# Mutating a minibinder against the antitoxin YwqK

The target is the antitoxin YwqK from Wohlfahrtiimonas.

Target sequence: MTIHKIALCAVLCSPLFSPLLADEVQTNHYPNGQIKNEAHFVDGISHGMTKHWYKNGQTSMEVMYDHGQVVSTVSYYPEGQMRMRETLDDVTGILTTEAWYTTGEVSHRFQAKKGRKEGTLVKYAPTGLKVAEVSYRDGVNDGWCRIWGERDVLETELYYEKGRLDRQRSTKGDVCRVDIWRFGFR

Starting binder: MKSIVEDPEFQRDASKFILRLIREEGNTDVDDLAPNAFFEFMLTAYEAEALKPLVRKVLRAAQ

Every structure here is a computed model, and every binding outcome is a prediction drawn from those models rather than a measurement.

## 1. F41->E + M42->F + T44->Y

When F41->E + M42->F + T44->Y is introduced into the starting design, predicted binding is greatly weakened. The mutant cannot be placed reliably on the target. Originally, binder M42, in the loop after helix 2, rests against target H108, L121 and K123 and makes a backbone hydrogen bond to K117. T44 only grazes the target, and F41 has no steady contact. Two rigid rings may crowd this loop, though the new charge at 41 could also be responsible. The starting design remains the running best.

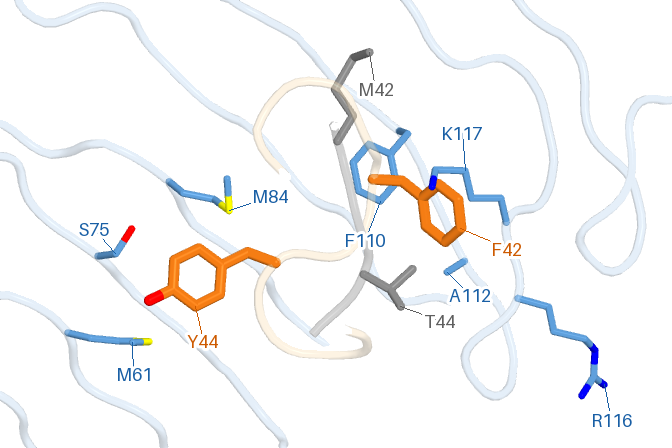
M42->F and T44->Y laid onto the earlier pose near target M84, F110 and K117, with old side chains gray, new ones orange and target residues blue. Each close-up shows one of several predicted models, with close polar atoms joined by dashes; the discussion ignores those that don't recur across predictions.

## 2. F38->Q

When you put F38->Q into helix 2, predicted affinity rises sharply. The phenylalanine lay against target M84. Glutamine keeps that contact and adds a hydrogen bond to E86, probably because its amide offers the carboxylate a donor that the ring lacks. This mutant becomes the running best.

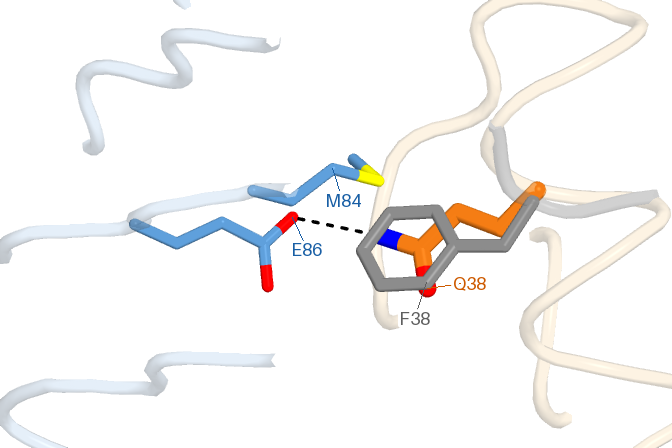
F38->Q with target M84 and E86.

## 3. E6->D + P35->T

With E6->D + P35->T in place, the binder is predicted to outperform the running best. Binder position 6 has no steady contact in either form. In helix 2, P35 only brushed target R83, whereas T35 settles against M61. That makes the threonine the likelier contributor, although neither mutation is tested alone. Both are carried forward.

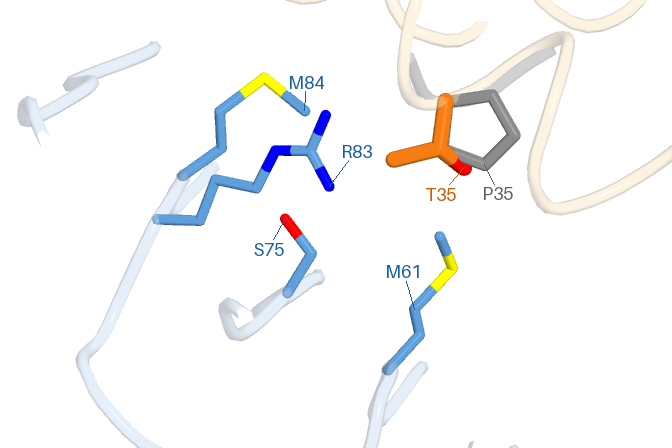
P35->T with target M61, S75, R83 and M84.

## 4. D31->E + N36->R + M42->A

When D31->E + N36->R + M42->A is introduced, modelled binding is weakened. Binder N36 hydrogen-bonded to target R83, and arginine instead puts two positive charges close together. A42 keeps target H108 and the backbone bond to K117 and picks up F110, but loses L121 and K123. Position 31 skims target H52 either way. Binder T35 also leaves M61, while D13 gains a salt bridge to R177. Repulsion and lost packing are both plausible costs, and the mutant is dropped.

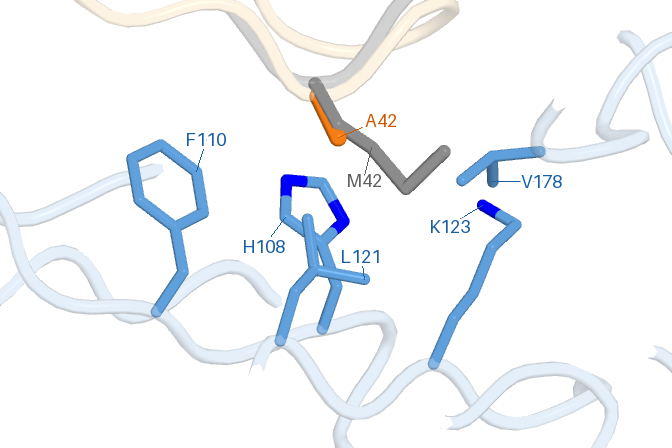
M42->A with target H108, F110, L121, K123 and V178.

## 5. V55->I

When you put V55->I into helix 3, predicted affinity holds. Neither side chain makes steady contact with the target, so the extra methylene presumably has little to act on. The running best keeps its valine.

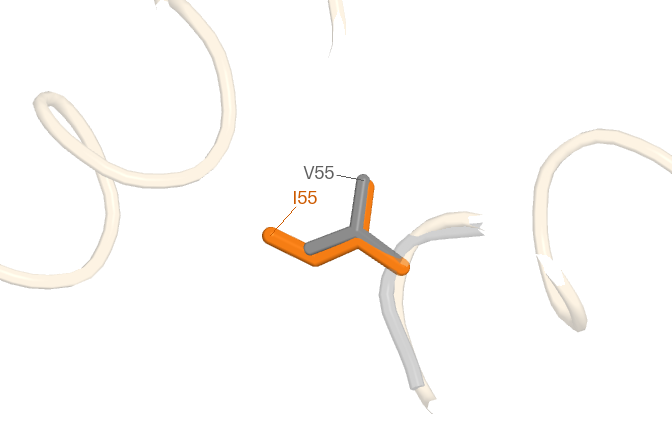
V55->I, with no target residue near enough to be drawn.

## 6. N36->S + E40->A + Y46->A

With N36->S + E40->A + Y46->A in place, the binder outperforms the running best in the prediction. Locally, contacts are lost: S36 gives up the hydrogen bond to target R83, and A46 leaves target G115. A40 lies lightly against I180 and F185. The gain appears in helix 1, where binder F17 now nestles against target I180, W181 and F185. Removing the glutamate at 40 may let this hydrophobic patch approach, but the mutations cannot be separated. All three are carried forward.

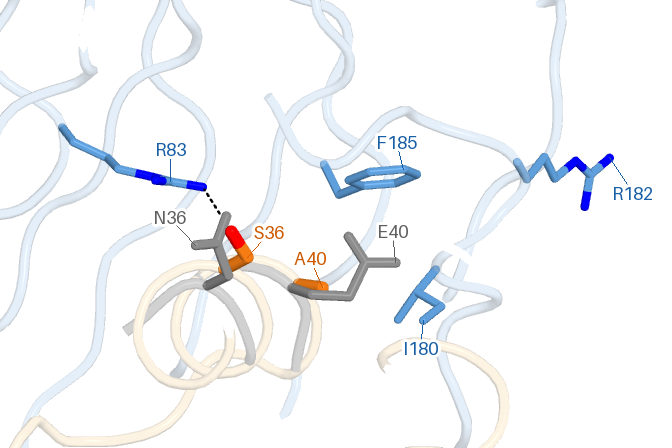
E40->A and N36->S with target R83, I180, R182 and F185.

## 7. D32->T + T44->V + A45->G

When D32->T + T44->V + A45->G is introduced, predicted binding is essentially unchanged. The pose shifts, and binder position 32 trades target Y54 for H52 and M61. Threonine at 44 leaned on F110, while valine also reaches A112, G115, R116 and K117. Against that, G45 loses the backbone hydrogen bond to E86, binder Q38 leaves M84, and F39 leaves A99 and W100. Gains and losses seem to cancel, and the running best stays.

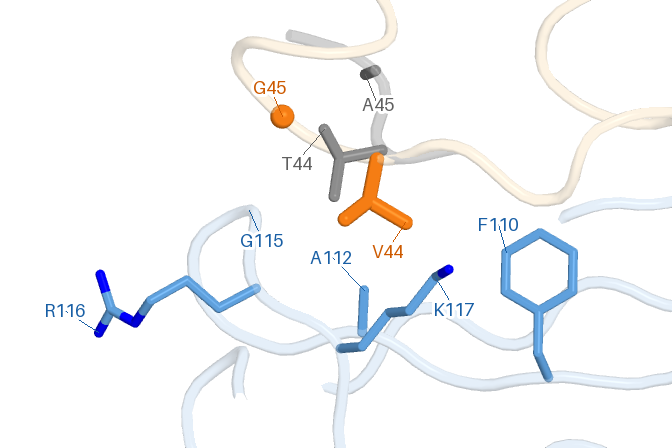
T44->V and A45->G, with the old binder laid onto the new pose, near target F110, A112, G115 and K117.

## 8. D32->Q + L43->Q + E47->R

When you put D32->Q + L43->Q + E47->R into the binder, predicted affinity falls steeply. Q32 looks good locally, hydrogen-bonding to target Y54 and S60, and position 43 remains a marginal contact. But E47, in helix 3, sat near target K117, its salt-bridge partner in the starting design, and R47 has no steady contact. The pose shifts, costing binder F17, Q38 and F39 their contacts with I180, M84 and A99 respectively. New salt bridges from binder E25 to R83 and R186 apparently cannot compensate. The charge reversal is a suspect, and the mutant is set aside.

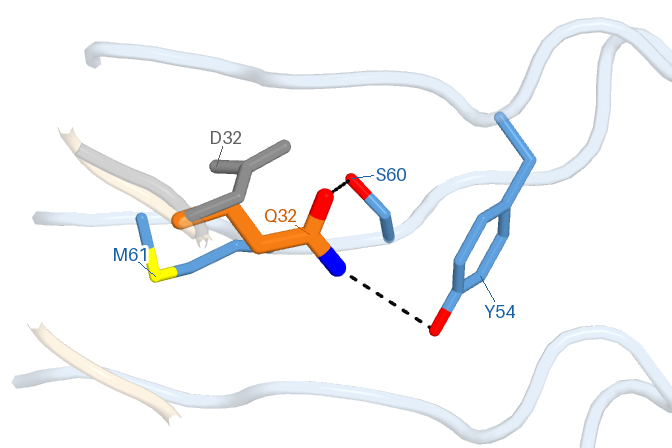
D32->Q, with the old binder laid onto the new pose, near target Y54, S60 and M61.

## 9. D32->S + F39->M + L43->A

With D32->S + F39->M + L43->A in place, the binder is predicted to match the running best. Binder F39, in helix 2, occupies a broad site formed by target R83, M84, A99, W100, Y101, S107, H108 and F185. Methionine retains R83, M84, A99 and H108, while A43 stays peripheral. The pose shifts and binder F17 loses its hydrophobic patch. Hydrogen bonds from binder S32 to target S60 and from binder D29 to target N37 may offset these losses. The running best is unchanged.

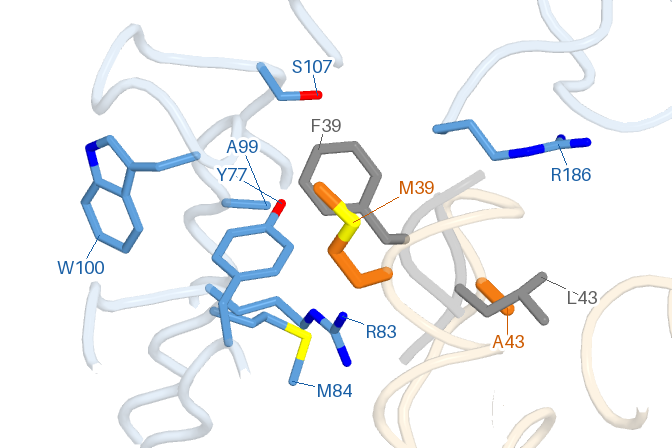
F39->M and L43->A with target Y77, R83, M84, A99 and W100.

## 10. L43->A + E47->K

When L43->A + E47->K is introduced, predicted binding is greatly weakened. The binder adopts a different pose, in which A43 only grazes target E86 and K47 has no steady partner. L43->A was tolerated in mutant 9, and both mutants with a positive residue at 47 fare badly. Repulsion from target K117 is a reasonable inference, though position 47 is never changed alone. Neither mutation is kept.

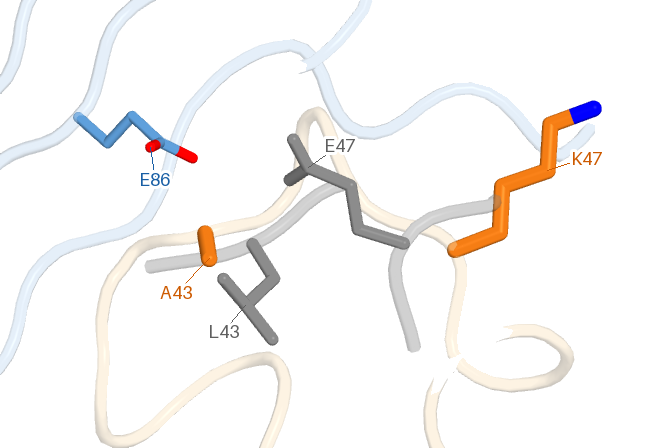
L43->A and E47->K, with the old binder laid onto the new pose, near target E86.

## 11. Q38->R + A40->Q

When you put Q38->R + A40->Q into helix 2, computed affinity holds. R38 preserves the contact with target M84, forms a salt bridge to E86 and hydrogen-bonds to T97. Q40 bonds to the backbone of target I180 and lies against F185. Meanwhile, binder F17 loses I180 and R20 loses W181, so the new polar contacts may come at helix 1's expense. The running best keeps Q38 and A40.

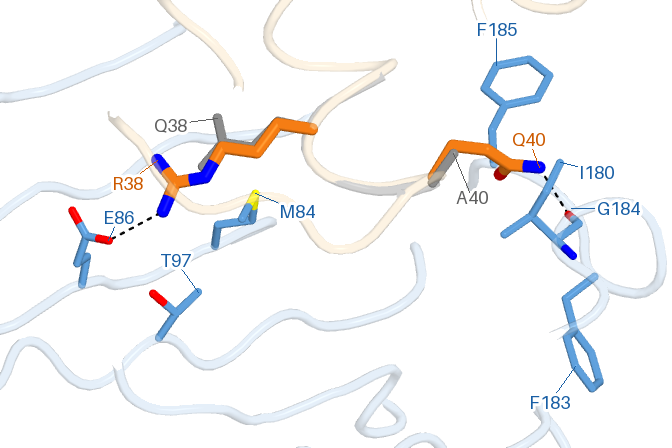
Q38->R and A40->Q with target M84, E86, T97, I180 and F185.

## 12. F39->L + A40->M

With F39->L + A40->M in place, the binder is expected to underperform the running best. Of the broad site around binder F39, leucine holds only target R83, perhaps because its branched side chain reaches less far than phenylalanine or methionine. M40 contacts target I180, but the pose shifts, binder F17 loses I180 and W181, and R20 loses W181. Either mutation could be costly, and both are discarded.

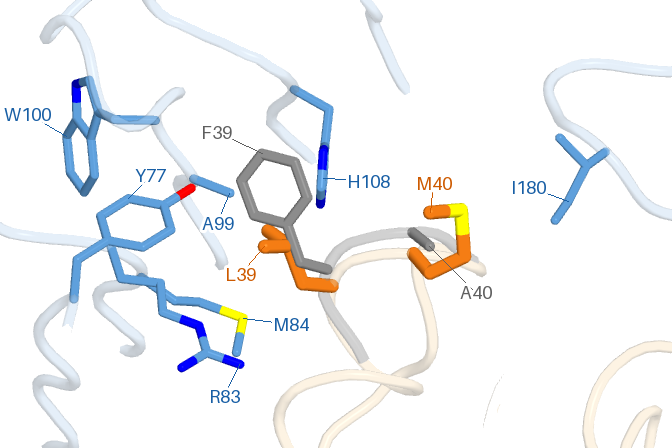
F39->L and A40->M with target R83, M84, A99, W100 and I180.

## 13. T35->Y + A40->F

When T35->Y + A40->F is introduced, modelled binding is weakened. Binder T35 rests against target R83 in the running best, whereas tyrosine lies against M61. F40 makes only glancing contact with target F183. Again, enlarging position 40 coincides with binder F17 leaving I180 and R20 leaving W181, and this time no new hydrogen bond appears to compensate. The tyrosine may share the blame, and the running best stands.

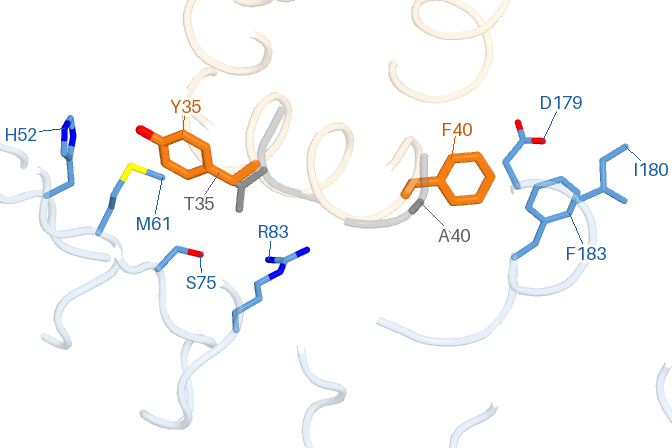
T35->Y and A40->F with target M61, R83, I180 and F183.

## 14. S36->N + T44->M

When you put S36->N + T44->M into the binder, predicted affinity rises. Restoring asparagine recovers the hydrogen bond to target R83, hinting that serine was a passenger in mutant 6. Where T44 lay against target F110, the longer, flexible methionine spreads across L95, F110, A112 and G115, a largely nonpolar surface. Binder E25 also gains a salt bridge to R186. Both mutations plausibly help, and this mutant becomes the running best.

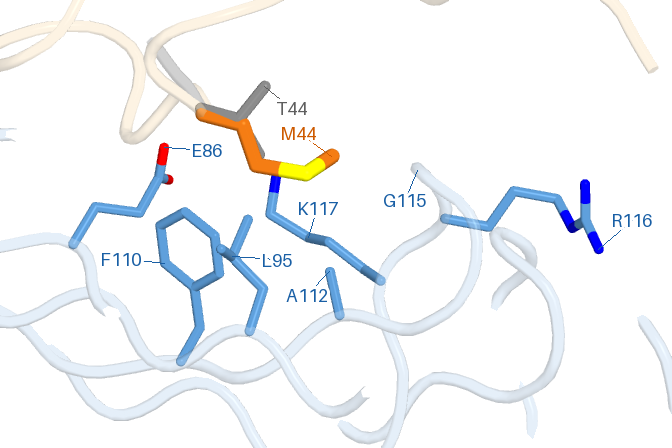
T44->M with target L95, F110, A112 and G115.

## 15. F39->W

With F39->W in place, the binder matches the running best in the prediction. Tryptophan keeps most of the phenylalanine's contacts, reaches target R186, and hydrogen-bonds to Y77 and the W100 backbone. It gives up R83 and A99, while binder T35 gains contact with R83. The site seems to accommodate the larger ring without rewarding it, so F39 stays.

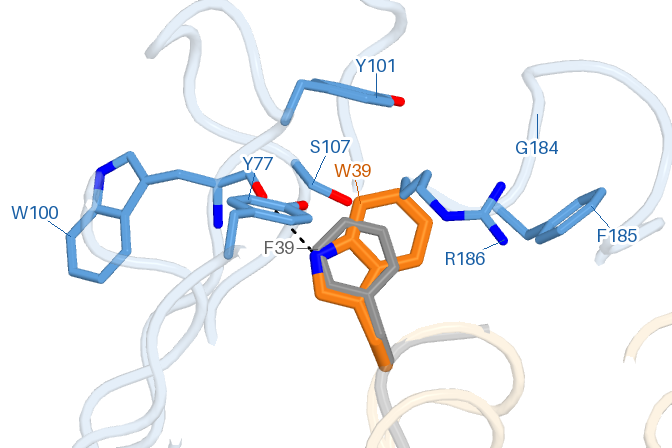
F39->W with target Y77, W100, Y101, F185 and R186.

## 16. D32->E + L43->D + A45->H

When D32->E + L43->D + A45->H is introduced, predicted binding is greatly weakened. The model finds no dependable placement, so there are no new contacts to read. Binder D32 and L43 were marginal contacts, but A45, in helix 3, sat against target T73 and made a backbone hydrogen bond to E86. Histidine may not fit there, and aspartate at 43 may be unwelcome near E86 and F110. The mutant is rejected.

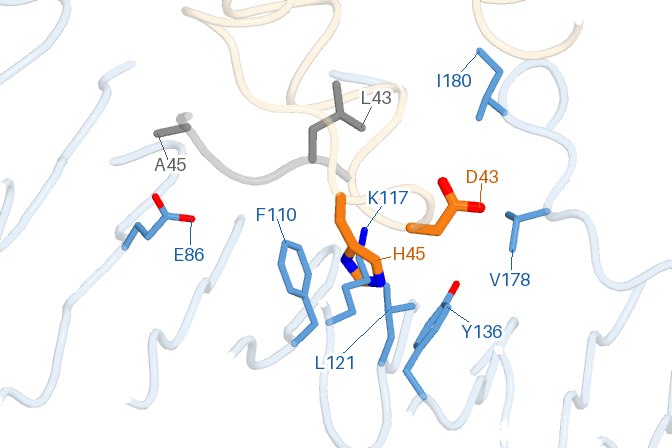
A45->H and L43->D laid onto the earlier pose near target E86, F110 and K117.

## The overall best design

Mutant 14 is the overall best, predicted to bind far better than the starting design, with a confidently modelled interface. It carries E6->D + P35->T + F38->Q + E40->A + T44->M + Y46->A.

Final binder: MKSIVDDPEFQRDASKFILRLIREEGNTDVDDLATNAQFAFMLMAAEAEALKPLVRKVLRAAQ

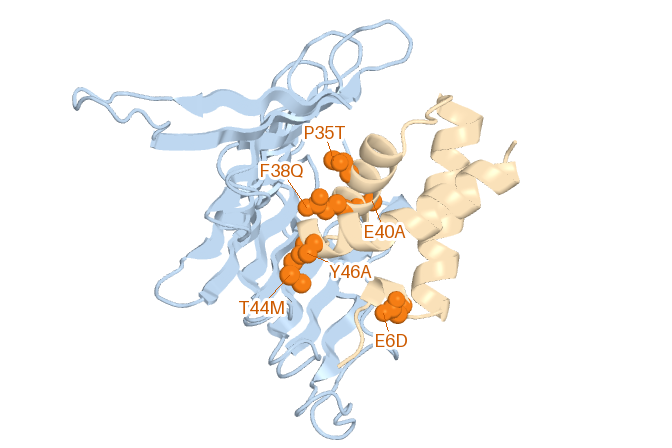
The final complex, with the target pale blue, the binder pale orange and side chains that differ from the start shown as orange spheres.

## What this target wants from a binder

The predictions favor an interface centered on binder helix 2 and the loop after it. Position 38 gives the clearest single gain, with a side chain that lies along target M84 and can donate a hydrogen bond to E86. Glutamine does this, and arginine appears tolerable. At 39, phenylalanine and tryptophan serve about equally in the site around W100 and H108, and methionine is accepted in one combination. Asparagine at 36 suits target R83.

In the loop, the models favor flexible hydrophobic side chains: M42 against target H108, L121 and K123, and M44 against L95, F110 and A112. A small residue at 45 sits close to the target, with its backbone bonded to E86. Alanine at 40 seems to leave room for binder F17 to meet target I180, W181 and F185. Binder E9, E25 and D29 add salt bridges to target R177, R186 and K36.

The predictions disfavor positive charge at 36 or 47, leucine at 39, bulky hydrophobic residues at 40, and either shortening M42 or crowding positions 42, 44 and 45 with rings. These warnings all come from combined mutations, so each is provisional.